# Reading a nanobody's interface with ribosomal protein S12

The starting design is a nanobody modelled against a helix and neighbouring loops and strands of its target, the 40S ribosomal protein S12 from Sar.

Target sequence: MAEDAPAAAPVATEEVAPAAAATTTEVGKEEVITHLDALKVVLRKSAAINGLRRGLHETAKVLDNGTARLCLLAADCDNPEYVKLIKALCGTKVALLEIESREVLGQWCGLTKFNEEGEVRKAVKTSVAAITDFGEDSKELAILLAHVKKASA

Starting nanobody sequence: EVQLVESGGGVVQPGGSLRLSCAASGFTFSDYAMSWVRQAPGKGPEWVSSISKSGKIPLYADSVKGRFTISRDNSKNTLYLQMNSLRPEDTALYYCAKEGGGLLSFDYSSQGTLVTVSS

All structures and binding outcomes here are computed, and none is measured. Residues are numbered sequentially along each chain, not by an antibody scheme.

The binder's third hypervariable loop, CDR3, forms backbone hydrogen bonds with target A68, R69 and K93, and its L103 lies among mostly hydrophobic side chains. Binder I57 and L59 rest on the target helix around A142, while binder S52 and S54 hydrogen-bond to target D137. Salt bridges join binder E99 to target R69 and K149, and binder D62 to target K150.

Every edit is in the binder. Each mutant is built on and compared with the reference, the best design so far, which is initially the starting design.

## 1. G101->A

Problem: What does adding a methyl group with G101->A do?

Solution: Predicted binding is reduced. The backbone of G101 hydrogen-bonds to target R69, whereas the alanine mutant cannot be placed reliably on the target. No contact explains the loss, and the reference stays.

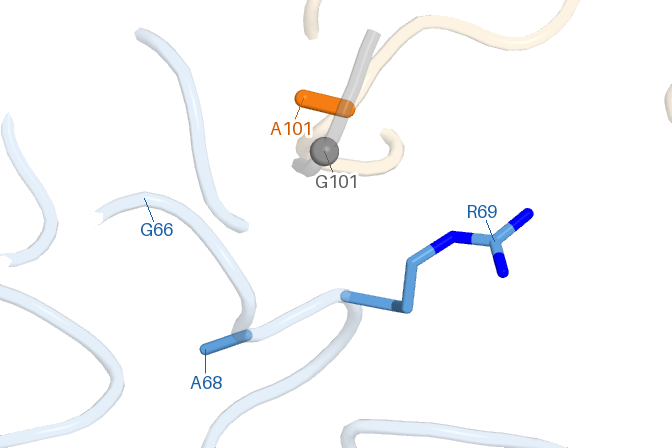
G101->A near target G66, A68 and R69, with the old side chain gray, the new one orange and target residues blue. Only one of the repeated predictions is pictured each time, with dashes for its possible hydrogen bonds; the text goes by what most predictions agree on, which may be fewer bonds.

## 2. S50->R/E99->D

Problem: How does S50->R/E99->D fare, adding a positive charge and shortening an acid?

Solution: The pair reduces predicted binding, and the mutant's placement is uncertain. In the reference, S50 grazes target K149 and E99 forms salt bridges with target R69 and K149. Arginine may repel the lysine, or aspartate may fall short of its partners; the effects cannot be separated.

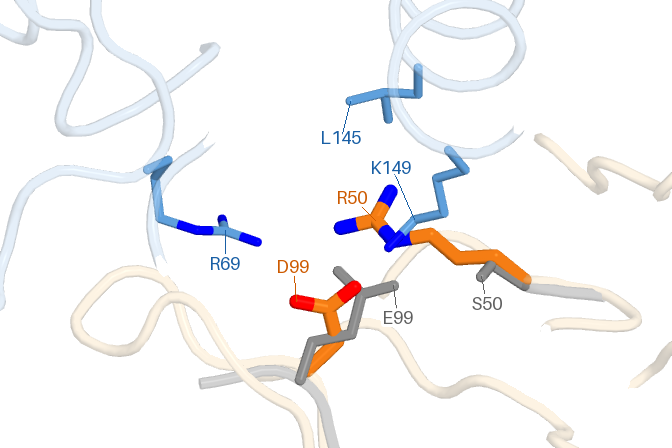
S50->R/E99->D overlaid on the reference pose, with target R69, L145 and K149.

## 3. L104->V

Problem: What follows when L104->V shortens a hydrophobic side chain?

Solution: Predicted binding is reduced. L104 lies against target K93, A95 and S152 and shares a backbone hydrogen bond with that lysine. The mutant has no dependable bound model. Valine, shorter and branched nearer the backbone, may cover this surface less well.

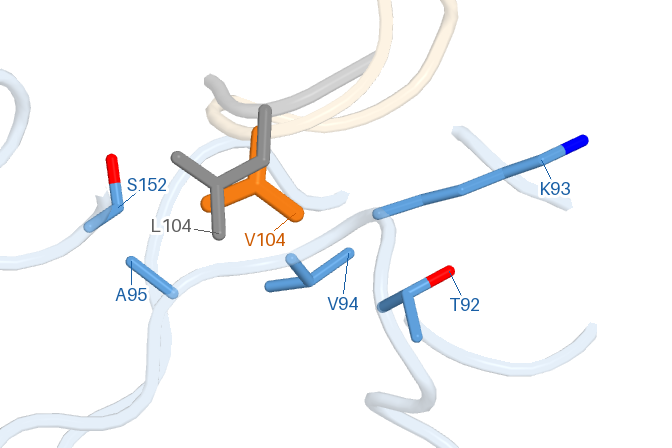
L104->V overlaid on the reference pose, with target K93, A95 and S152.

## 4. G101->F

Problem: How does the loop respond to an aromatic ring, G101->F?

Solution: This mutant has reduced predicted binding and no clear position on the target. Glycine bonds to target R69 through its backbone, and a large ring may be hard to accommodate alongside that bond.

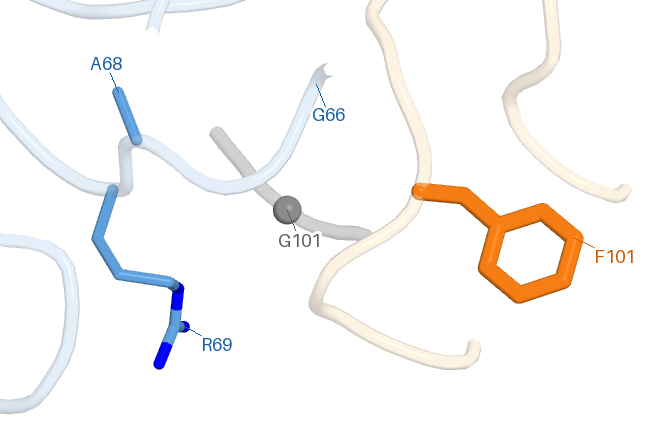
G101->F overlaid on the reference pose, with target G66, A68 and R69.

## 5. L103->D

Problem: What happens when L103->D trades leucine for an acid?

Solution: Predicted binding is reduced. L103 nestles among target R69, L70, F134, L145 and V148, while its backbone bonds to target R69 and K149. The mutant finds no convincing fit, probably because burying a charge in this largely nonpolar pocket is costly, even with basic residues nearby.

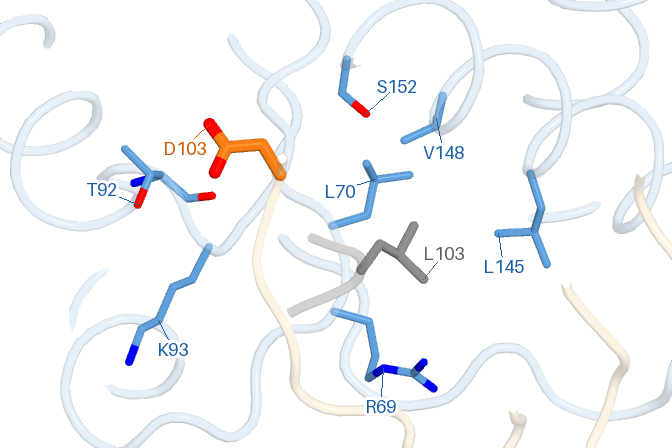
L103->D overlaid on the reference pose, with target R69, L70, L145 and V148.

## 6. I57->L

Problem: Does moving a branch point with I57->L matter?

Solution: Predicted binding is improved, and L57 enters the reference. Isoleucine touches target D137, S138, L141 and A142; leucine keeps the helix residues L141 and A142, while binder W47 gains contact with target A153. Leucine's shape may suit the helix better, although the contacts alone do not show why.

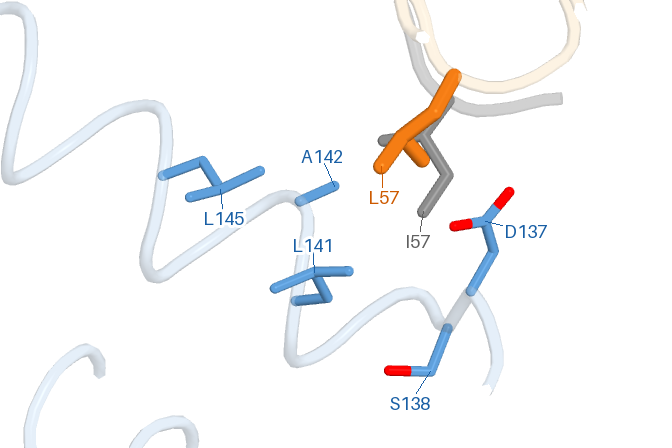
I57->L beside target D137, S138, L141 and A142.

## 7. S50->K

Problem: What is the effect of a long, basic side chain, S50->K?

Solution: Predicted binding is greatly reduced. In this reference S50 rests against target K149, but the mutant cannot be positioned with confidence. A lysine here would plausibly both crowd and repel the target's lysine.

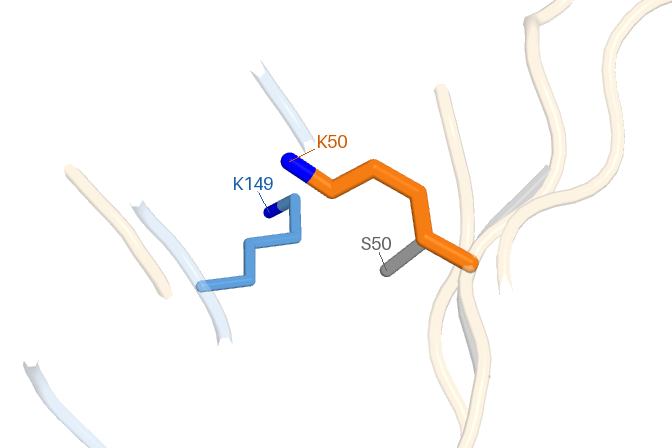
S50->K overlaid on the reference pose, with target K149.

## 8. G102->E

Problem: How does an acid in place of glycine, G102->E, perform?

Solution: It sharply reduces predicted binding. G102 pairs backbone to backbone with target A68, and the mutant yields no trustworthy complex. So close an approach probably leaves little room for glutamate, whatever attraction the nearby positive charges offer.

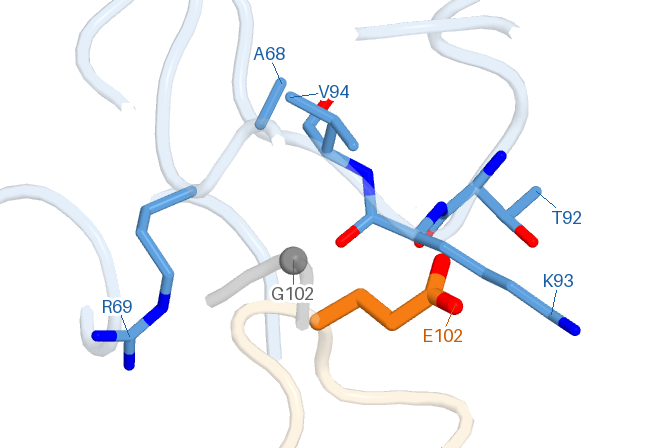
G102->E overlaid on the reference pose, with target A68, R69, K93 and V94.

## 9. G101->F

Problem: With L57 in the reference, what does G101->F do?

Solution: Predicted binding is greatly reduced. The reference retains the backbone bond from G101 to target R69, while the mutant again lacks a reliable placement. The ring seems unsuitable with either residue at binder position 57.

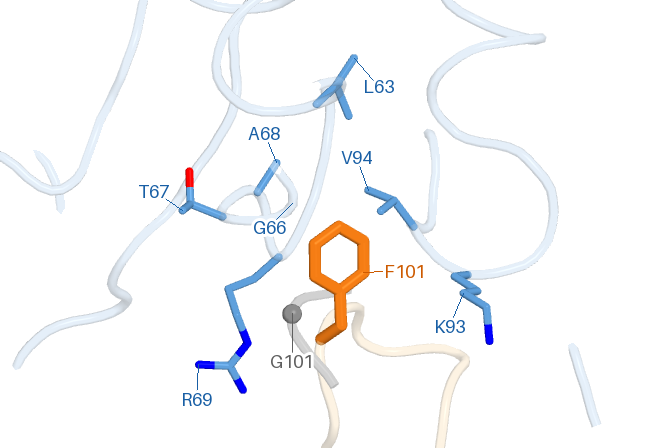
G101->F near target G66, T67, A68 and R69.

## 10. G101->W

Problem: What about G101->W, an aromatic that can also donate a hydrogen bond?

Solution: The reduction in predicted binding is large. How the mutant sits is unclear, and so is the fate of the backbone bond to target R69. Together with phenylalanine, tryptophan suggests that bulky aromatics fit poorly here.

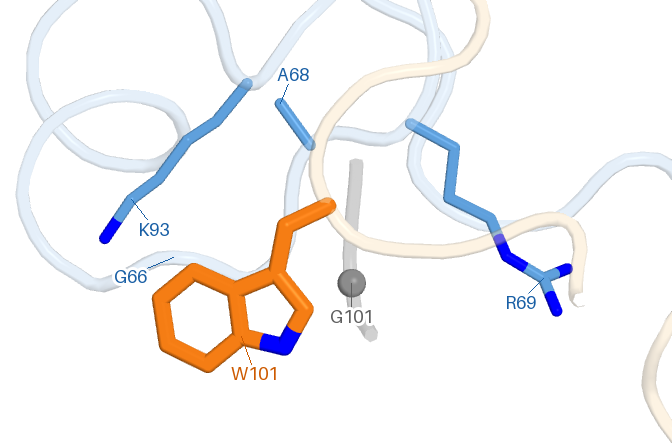
G101->W near target G66, A68, R69 and K93.

## 11. L103->N/S105->K

Problem: What comes of introducing an amide and a base, L103->N/S105->K?

Solution: Predicted binding is strongly reduced, with no settled bound arrangement. L103 occupies the pocket around target L70 and F134, and S105 touches target K93 and bonds to its backbone. Asparagine may sacrifice hydrophobic burial, and lysine may repel target K93, but neither edit is tested alone.

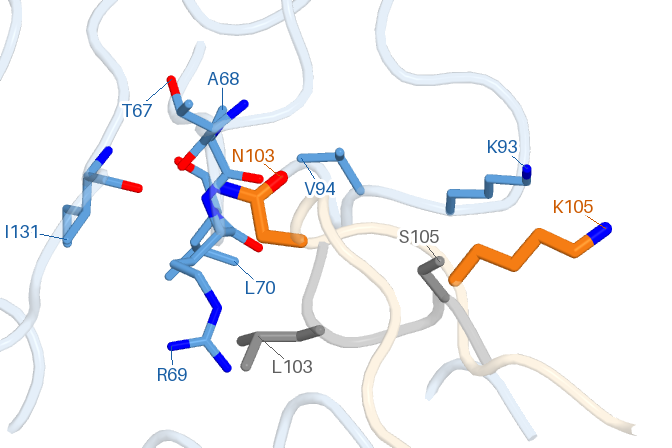
L103->N/S105->K overlaid on the reference pose, with target R69, L70 and K93.

## 12. L59->I

Problem: How does swapping leucine for its isomer, L59->I, turn out?

Solution: The swap improves predicted binding and is carried forward. L59 contacts target A142 and L145; isoleucine also reaches target A146, while binder W47 loses target A153. Isoleucine may lie more snugly along the helix, though the starting design's leucine also reaches A146, so that contact is an incomplete explanation.

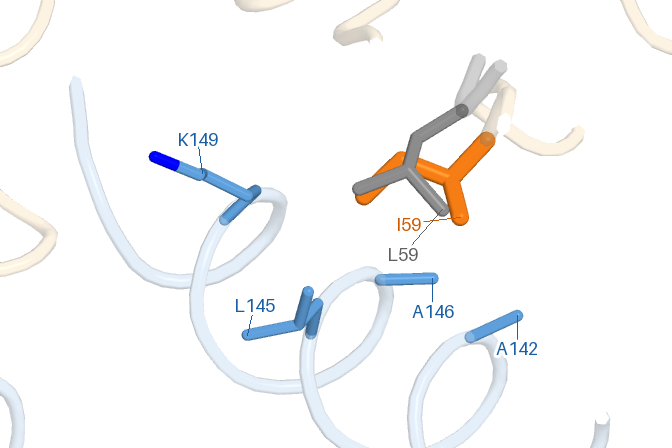
L59->I beside target A142, L145, A146 and K149.

## 13. L57->I

Problem: Now that I59 is present, what does L57->I do?

Solution: Predicted binding is reduced, so L57 stays. Both side chains touch target D137 and A142, but here only leucine meets target L141. Binder D62 gains packing against target K150, apparently without compensating. Leucine is thus favored in both backgrounds.

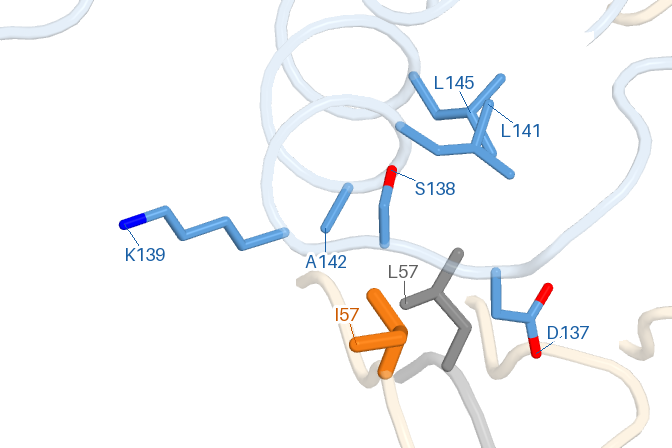
L57->I beside target D137, L141 and A142.

## 14. G102->L/S105->F

Problem: How does a more hydrophobic loop, G102->L/S105->F, fare?

Solution: Its predicted binding is much reduced, and no credible complex emerges. G102 only brushes target A68, R69, K93 and V94, while S105 bonds to the backbone of target K93. Either larger side chain could push the loop away from the target.

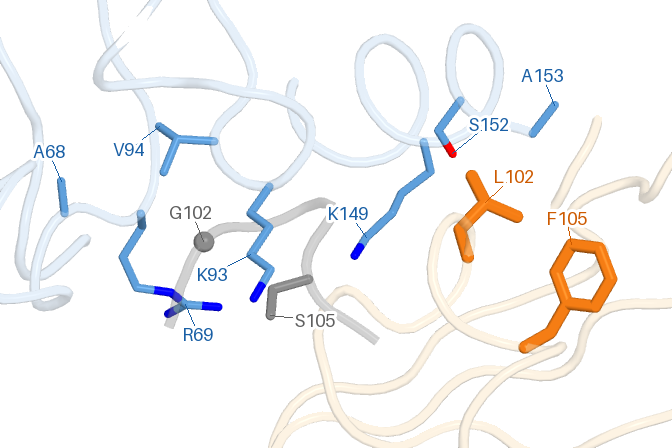
G102->L/S105->F overlaid on the reference pose, with target A68, R69, K93 and V94.

## 15. S105->D/F106->Y

Problem: What results from adding a carboxylate and a ring hydroxyl, S105->D/F106->Y?

Solution: Predicted binding is improved, and both edits join the reference. D105 keeps serine's packing and backbone bond with target K93 and adds a salt bridge to it. Y106 hydrogen-bonds to target K149, which phenylalanine hardly reaches. Each edit gives a lysine a polar partner, so either or both may contribute.

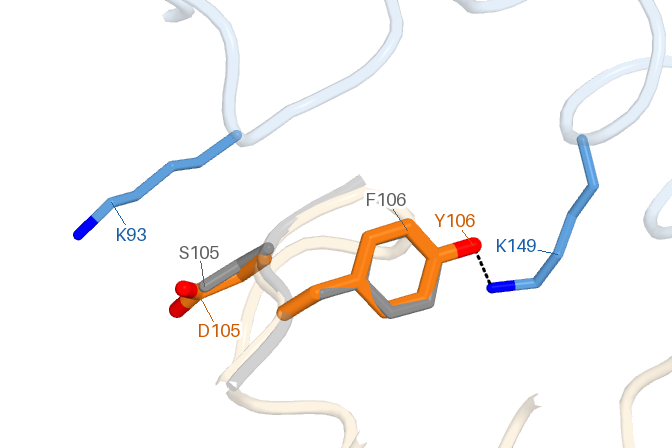
S105->D/F106->Y beside target K93 and K149.

## 16. I59->M

Problem: What does an unbranched side chain, I59->M, change?

Solution: Methionine reduces predicted binding. In this comparison both residues lie against target A142 and L145, so the contacts do not explain the difference. One possibility is that the more flexible methionine costs more to hold in place.

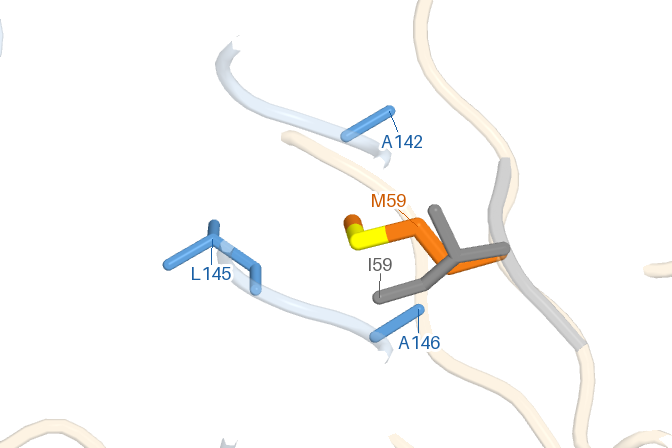
I59->M with the reference overlaid on the mutant's pose, beside target A142, L145 and A146.

## 17. G102->N/L104->N

Problem: How do two asparagines, G102->N/L104->N, affect the design?

Solution: Predicted binding is greatly reduced, leaving the mutant's position unresolved. G102 skims target A68 and its neighbours, and L104 covers target K93, A95 and S152. Crowding at 102, lost hydrophobic contact at 104, or both could be responsible.

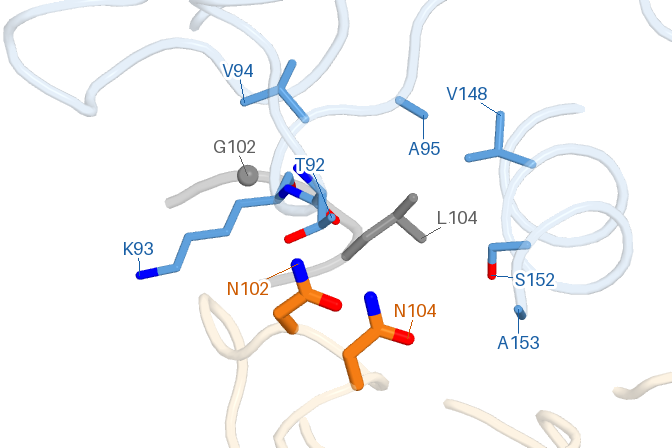
G102->N/L104->N overlaid on the reference pose, with target K93, V94, A95 and S152.

## 18. G101->A

Problem: What does G101->A do in a reference carrying L57, I59, D105 and Y106?

Solution: Here predicted binding is improved, and alanine is kept. It preserves the backbone bond to target R69 and adds packing against target T67. The same edit is unfavorable in the starting design. The intervening edits may steady the interface enough for the methyl group to help, but which of them matters is unknown.

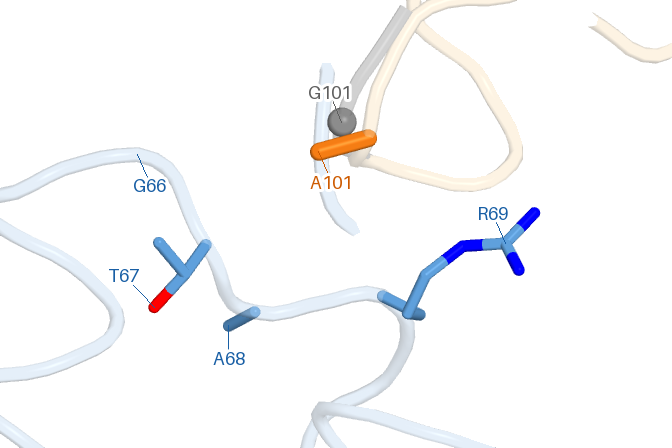
G101->A near target G66, T67, A68 and R69.

## What this target wants from a binder

Mutant 18 is the best design overall. It carries I57->L/L59->I/G101->A/S105->D/F106->Y, its interface is modelled with confidence, and its predicted binding is greatly improved over the start.

Final nanobody sequence: EVQLVESGGGVVQPGGSLRLSCAASGFTFSDYAMSWVRQAPGKGPEWVSSISKSGKLPIYADSVKGRFTISRDNSKNTLYLQMNSLRPEDTALYYCAKEGAGLLDYDYSSQGTLVTVSS

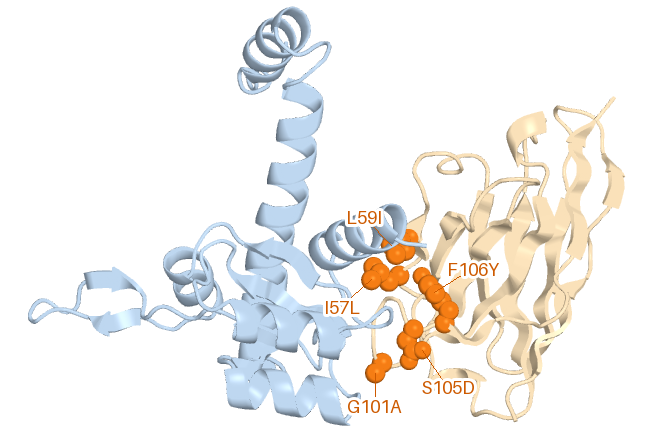
The whole final complex, with the target pale blue, the binder pale orange and side chains that differ from the start as orange spheres.

The predictions favor a CDR3 whose backbone lies close enough to hydrogen-bond with target A68, R69 and K93. Leucine at binder 103 fills the pocket of target L70, F134, L145 and V148, and leucine at 104 covers target A95 and S152. Glycine is favored at 102 and a small residue at 101, with alanine preferred only in the later background.

Along the target helix, the models prefer branched hydrophobic side chains, leucine at binder 57 and isoleucine at 59. Around these, the favored design meets the target's lysines with acidic or polar partners: binder D105 for target K93, binder E99 and Y106 for target K149, and binder D62 for target K150.

The predictions argue against a long basic side chain at binder 50, aromatics at 101, acids at 102 or 103, valine at 104 and methionine at 59. Asparagine at 102 to 104, leucine at 102, lysine or phenylalanine at 105 and aspartate at 99 also warrant caution, though that evidence comes only from paired edits.